Designing a minibinder against an Actinomycetota PIN domain-containing protein

Target sequence: MRVMIDTNVLLSSIIFRSSSTVSVIRASTQGPHELLLSTFVIEEARAVVARKWPKRREALEQYLLQLSFETIVTPLTPEPDLFDIRDPNDYPVLYSAIIGAADVFVTGDKDFVDVDVETPTIMTPSEFERFFSH

Starting design: QLSRRFQRFKARAERLKALISRRPDLKGDKELRREFRRALRQLKSDMIDLVGENPPIVGDWEFIREVLSTFREVRRAFREARRR

Backbone model:
Amino acid sequence: MRVMIDTNVLLSSIIFRSSSTVSVIRASTQGPHELLLSTFVIEEARAVVARKWPKRREALEQYLLQLSFETIVTPLTPEPDLFDIRDPNDYPVLYSAIIGAADVFVTGDKDFVDVDVETPTIMTPSEFERFFSH
Amino acid sequence: QLSRRFQRFKARAERLKALISRRPDLKGDKELRREFRRALRQLKSDMIDLVGENPPIVGDWEFIREVLSTFREVRRAFREARRR
């Protein structure tokens, strides 16, 4: 299973050690699953940490070095036909998940509740934990 | 018993897929699309509950993949019907 996460899921696992987001990372990095991170999420995580928790910048980089994941390059010019939501530029991580052929996209953002995509399957961290953490 | 719960889930999914596929007017009918979105949210919840209430034995990824594939087929049908 190819699993993409958004920035808030990544930072919640690193900074706040939220149990559901830690479970998502753990399950996604154990075979047969593979964690996907978009370049947008990596860059946004760096920017947020530099702004809000500057003393944690080195800790973030060490965490990313230890984390097993595949990087998906977020294109600057998304194709609007991939999904039927407002503006593809408003959803760079979901667009990256589609391009990266993610099976699951994990986000707590309510904006994704009614998004009409076949793949990825969109889950909250709690839904993912309930479905995959056995 | 898990096979029975999966077959009930699959039957619900197939029924919803058939209902969606029979609506040639879905593109022009916002209220019907809203109703189908509610049904899709419920089917997702049913999928999560199927696995969460009766977790399969560790390593049964064929079952997990089949459950997800069943749900994704209904999502595909909805996307295709919306485009007509």

The 84-residue starting binder met the target through its second and third helices. Binder M47, I48, V51, I64, V67 and L68 gathered around target F131, with W61 nearby against target P32, H33 and F132. Binder K44 and D49 formed salt bridges with target E127 and R130. Further along, binder R37, R41, R75, R76 and R82 faced an acidic target loop carrying D114, D116 and E118.

All structures and binding outcomes here were computed from models, and none was measured. Each step mutated the parent sequence, meaning the best binder so far, and was compared with it.

Step 1. R41S+E53W+R76M ranked far worse. In the parent, R41 on helix 2 had paired with target D114 and R76 on helix 3 with target E118, while E53 only grazed target R130. The variant could not be docked reliably. Removing positive charges opposite an acidic loop plausibly hurt, though the bulky tryptophan may also have contributed.

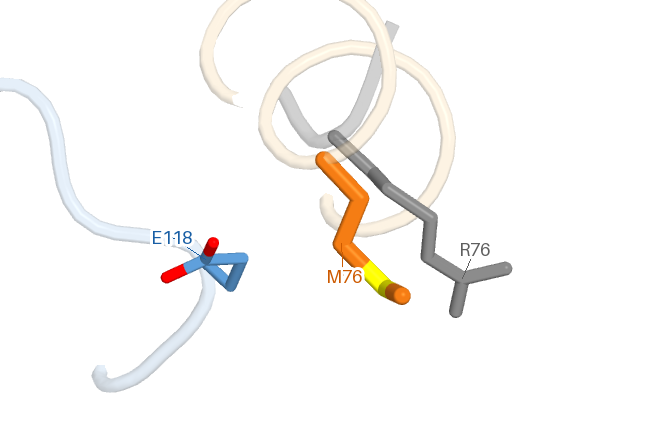
R76M beside target E118, with the old side chain gray, the new one orange and target residues blue. Each close-up shows one of several predicted models, with close polar atoms joined by dashes; the text follows the consensus of the predictions, so the two can differ.

Step 2. D49Y+G52A+R75K was computed to be strongly unfavorable, leaving the binder's position uncertain. D49 had formed a salt bridge with target R130, which tyrosine cannot do, and G52 lay close to the same arginine. R75 had paired with target D116 and hydrogen-bonded to the backbone of V115 and V117. Lysine keeps the charge but offers fewer hydrogen-bond donors. No single cause could be separated out.

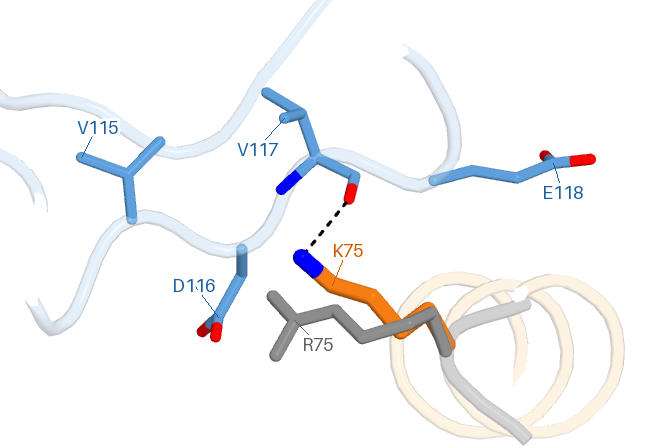
R75K beside target V115, D116, V117 and E118.

Step 3. With R41Y+E53S+L68F, the modelled interface deteriorated sharply. No dependable complex emerged. R41 again gave up the charge that matched target D114, and E53 had contributed little contact. L68 had nestled among target M1, T121 and F131, where a rigid ring may fit less easily than an aliphatic chain.

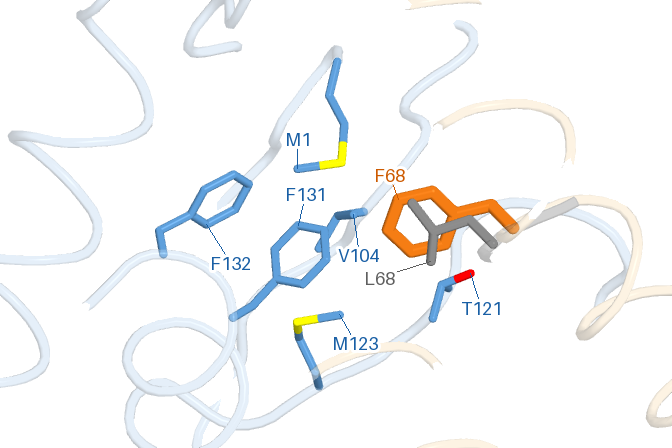
L68F among target M1, V104, T121, M123, F131 and F132.

Step 4. F71L+R72K+R75V was predicted to bind much more weakly. All lay on helix 3, where F71 had touched target T121, R72 had paired with target D103, and R75 had held the acidic loop. Each replacement was shorter or smaller, so this face may have lost its reach, but there was no trustworthy pose to confirm it.

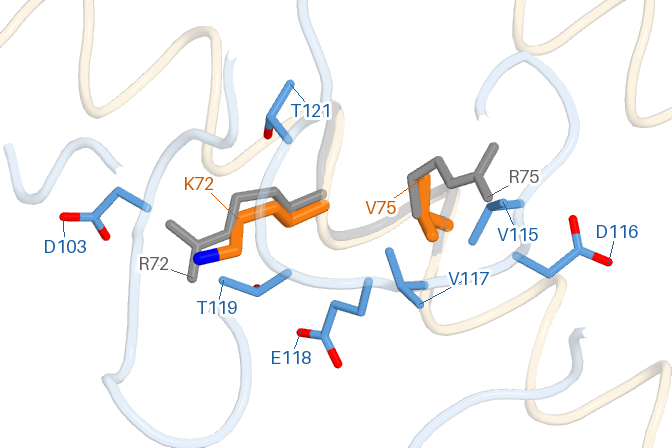
R72K and R75V laid onto the parent's pose, near target D103, the V115–T119 stretch and T121.

Step 5. M47I+I48P+L68Y ranked far below the parent, with no well-defined binding mode. All the replaced residues had contacted target F131, and I48 also reached target M123 and R130. Proline lacks the backbone NH that a helix needs, so it probably disturbed helix 2. Position 68 also received another aromatic ring.

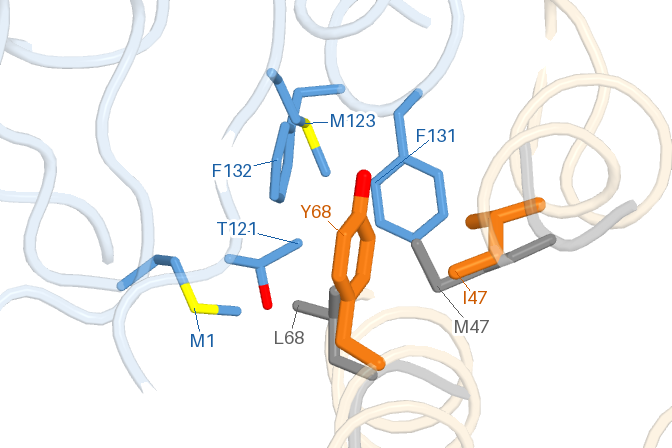
L68Y and M47I laid onto the parent's pose, near target M1, T121, M123, F131 and F132.

Step 6. For I48Y+R76H+F78R, the computed result was highly unfavorable. The model could not settle on a placement. Tyrosine may have crowded the space I48 filled against target M123 and F131, and mostly neutral histidine is a poor substitute for R76 opposite target E118. F78, which had rested against target D116, also lost its ring.

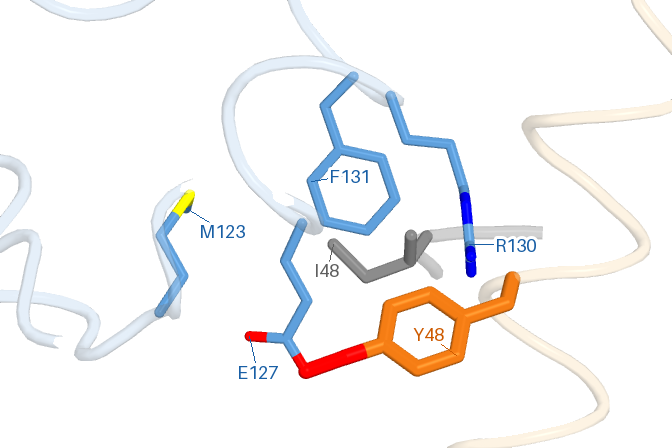
I48Y beside target M123, E127, R130 and F131.

Step 7. R22E+W61F+I64A ranked much worse, and its docking was unreliable. R22, on helix 1, had no lasting target contact. W61 had covered target P32, H33 and F132, and I64 had leaned on target F131. Shrinking both together may have left this patch underfilled, although the charge reversal could also have affected the binder's fold.

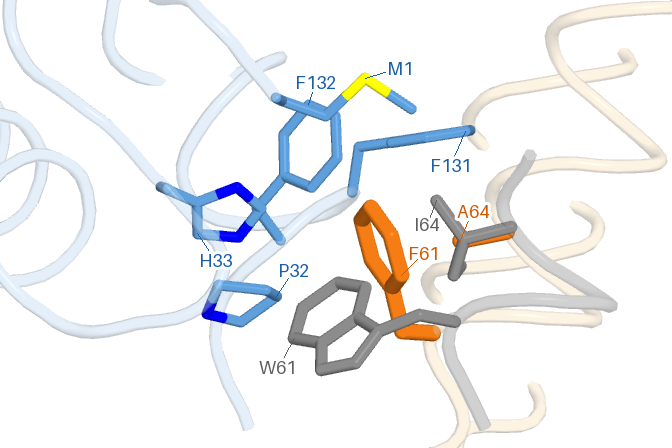
W61F and I64A near target M1, P32, H33, F131 and F132.

Step 8. I64K+L68M+R75L improved the modelled interface and became the parent sequence. K64 kept isoleucine's contact with target F131 and added a hydrogen bond to its backbone. Lysine suits such a site because it has a nonpolar stem and a polar tip. Flexible M68 kept the contacts with target M1, T121 and F131. L75 gave up arginine's polar bonds and lay against target D116 and E118, while binder R79 gained a salt bridge to D116, perhaps compensating. Binder R72 lost its salt bridge to target D103, and V67 and F71 lost their contacts. The gain belonged to the combination, but it showed that R75 was replaceable.

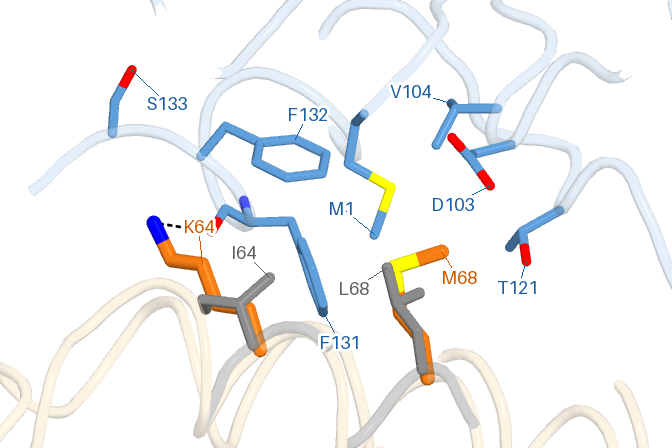
L68M and I64K near target M1, D103, V104, T121, F131, F132 and S133.

Step 9. D49P+V51T+K64R was predicted to bind far more weakly than the new parent. No credible pose was found. Proline removed the charge that paired with target R130 and probably strained helix 2, while threonine put a hydroxyl where V51 had met target F131. Whether arginine could reproduce K64's backbone hydrogen bond remained unknown.

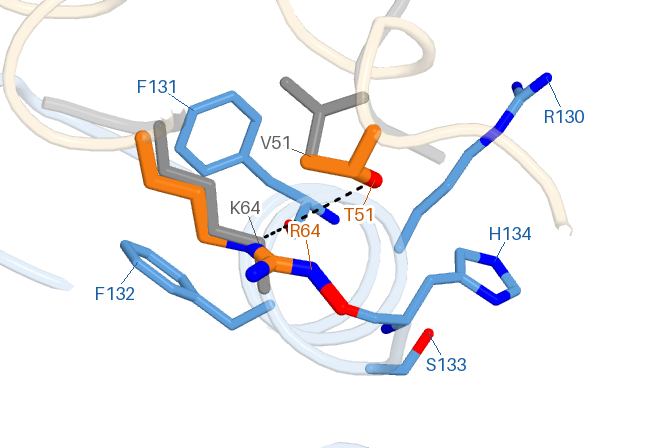
K64R and V51T beside target R130 through H134.

Step 10. R41Q+F78H+R79H ranked worse. Q41 lost the salt bridge to target D114 and only brushed V113. H78 stayed against target D116 and added a hydrogen bond, but H79 lost arginine's salt bridge to D116 and touched target D84 instead. Binder R37 also lost its bridge to D116. The new hydrogen bond apparently could not offset the lost charge pairing.

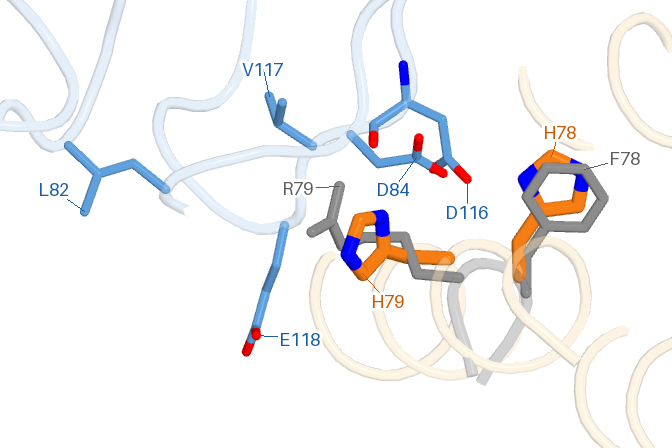
R79H and F78H near target L82, D84, D116, V117 and E118.

Step 11. The modelled interface deteriorated severely with R37F+E53N+R79L, and the binder's placement became doubtful. R37 and R79 had both formed salt bridges with target D116, and R37 had also hydrogen-bonded to the backbone of target D114. Nonpolar replacements probably left that aspartate poorly partnered. E53 had been only marginally in contact.

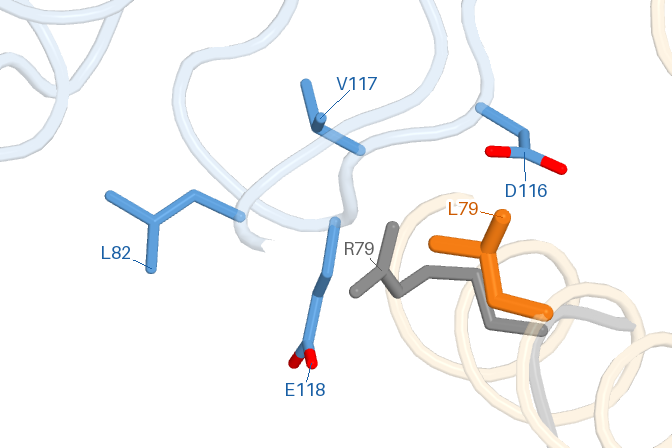
R79L laid onto the parent's pose, near target L82, D116, V117 and E118.

Step 12. V58A+W61M+R82L was computed to be favorable and was carried forward as the parent sequence. In the loop before helix 3, A58 touched target H134, which V58 had not done consistently in the previous parent, while binder P56 lost that contact. W61 had by then reached only target M1 and P32. M61 added H33 and F132, suggesting that a flexible chain followed this surface better. Binder R65 also gained contact with target M1. L82 surrendered a salt bridge to target D116, so that pairing seemed dispensable here.

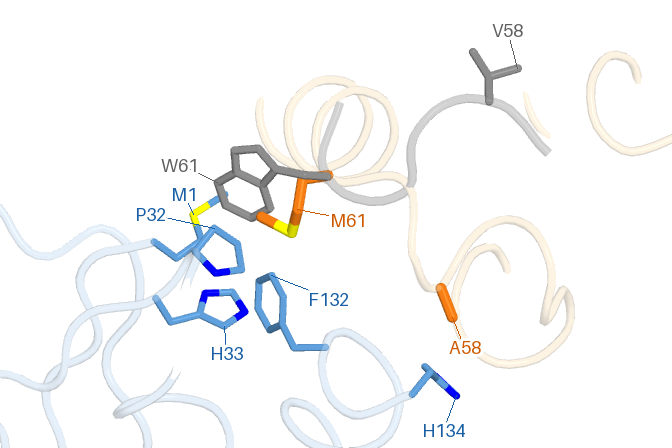
W61M and V58A near target M1, P32, H33, F132 and H134.

Step 13. L32A+P55A+E62A ranked about the same, so the parent stayed. None of the original residues had a persistent target contact. A32 and A62 remained out of contact, and loop residue A55 reached target H134 without evident benefit.

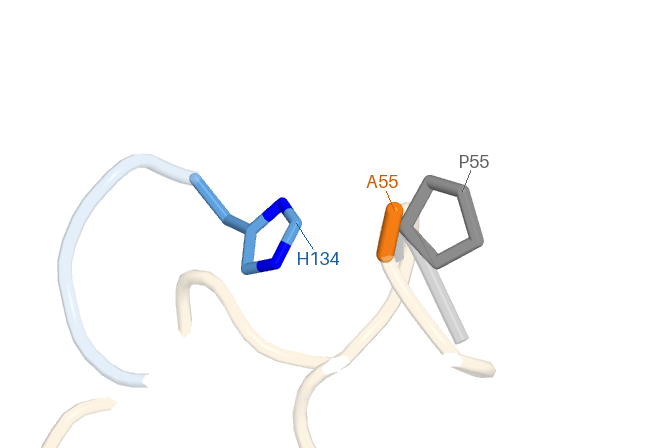
P55A beside target H134.

Step 14. G52E+L75M+F78L was computed to be very unfavorable and gave no convincing complex. G52 had sat at the edge of target R130, L75 against target D116 and E118, and F78 against D116. Leucine offers less flat surface than phenylalanine, which may have weakened the seating of the acidic loop.

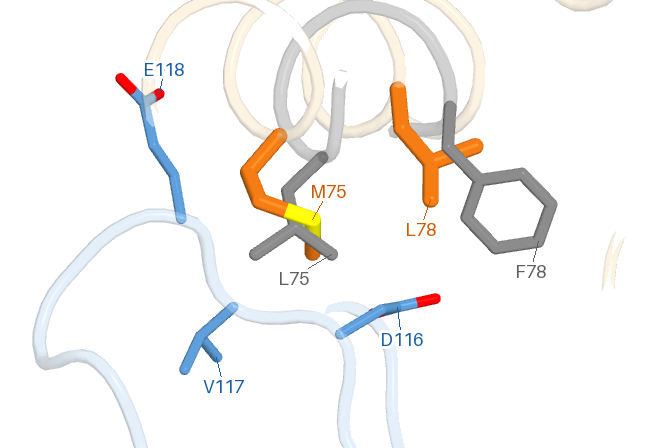
L75M and F78L laid onto the parent's pose, near target D116, V117 and E118.

Step 15. G52E+V67L+L75M left the predicted binding essentially unchanged and was not adopted. E52 formed a salt bridge with target R130, and the longer L67 reached target F131. However, M75 kept only target D116, and binder I48 lost target M123. Since G52E and L75M were tolerated here, F78L became the likeliest cause of the drop in step 14, unless V67L was compensating for them.

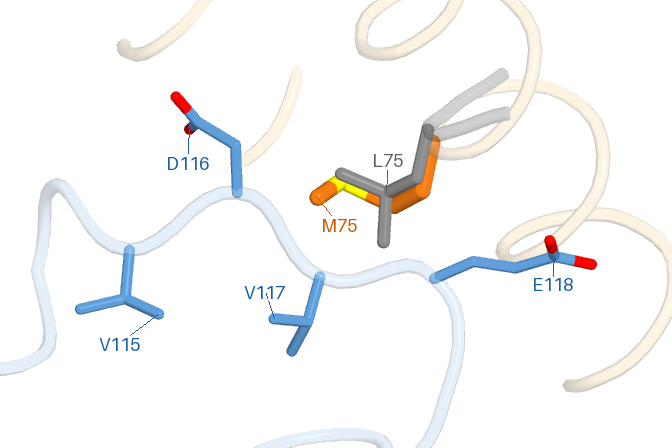
L75M beside target V115, D116, V117 and E118.

Step 16. R37E+V51I+A58D ranked far worse. E37 lost arginine's contacts with target D114 and D116 and touched V113 instead, consistent with repulsion from the acidic loop. Binder R41 switched from target D114 to D111, and L75 and F78 both left target D116. I51 still met target F131, whereas D58 no longer held target H134.

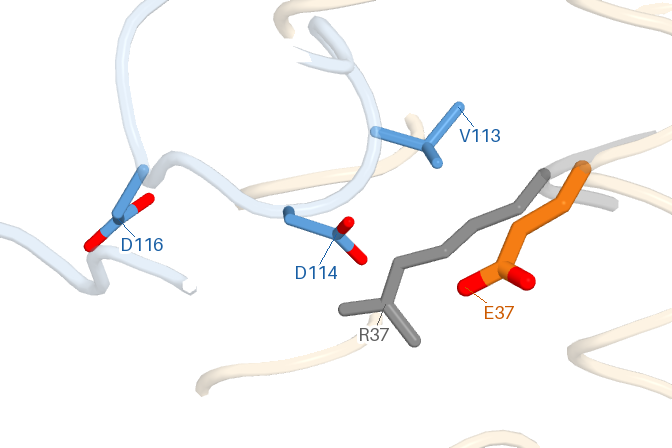
R37E near target V113, D114 and D116.

Step 17. I48A+E53D+R83P was predicted to bind much more weakly, with no reliable docking. I48 had spanned target M123, E127, R130 and F131, a space alanine is too small to fill. E53 and R83 had only skimmed target R130 and D84, respectively, so I48A was the most plausible cause, though it was not tested alone.

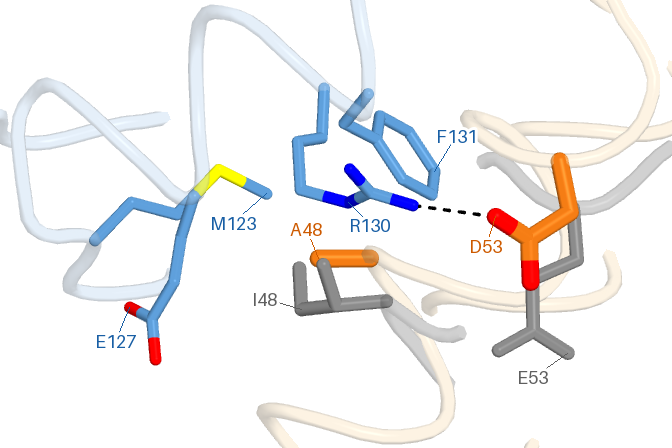
I48A and E53D near target M123, E127, R130 and F131.

The best design came from step 12 and carried V58A+W61M+I64K+L68M+R75L+R82L. It ranked far better than the start, and its interface was predicted with confidence.

Final design: QLSRRFQRFKARAERLKALISRRPDLKGDKELRREFRRALRQLKSDMIDLVGENPPIAGDMEFKREVMSTFREVLRAFREALRR

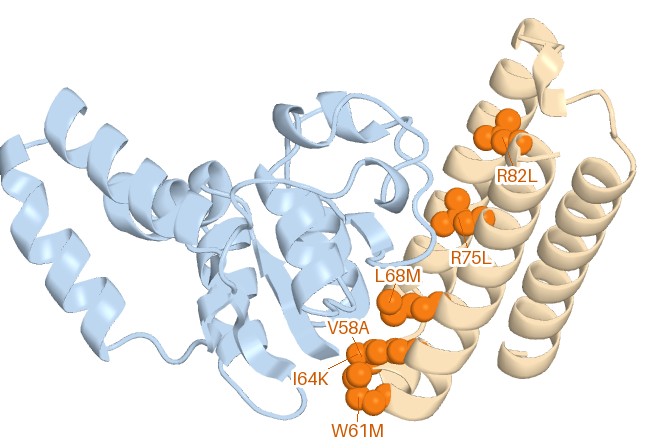
The final complex, with the target pale blue, the binder pale orange and side chains that differ from the start as orange spheres.

The predictions favored a binder that served two target surfaces. Around target F131, they favored nonpolar side chains at binder 47, 48 and 51, flexible methionines at 61 and 68, lysine at 64 reaching the target backbone, and a small alanine at 58. Binder K44 and D49 flanked this patch, pairing with target E127 and R130. Along the acidic loop, they favored arginines at binder 37, 41, 76 and 79 and phenylalanine at 78, while 75 and 82 could be leucine.

Because mutations always came in groups, the cautions are inferences. The models argued against removing or reversing those key positive charges, placing proline within helix 2, replacing I48 with something much larger or smaller, and putting an aromatic ring at 68.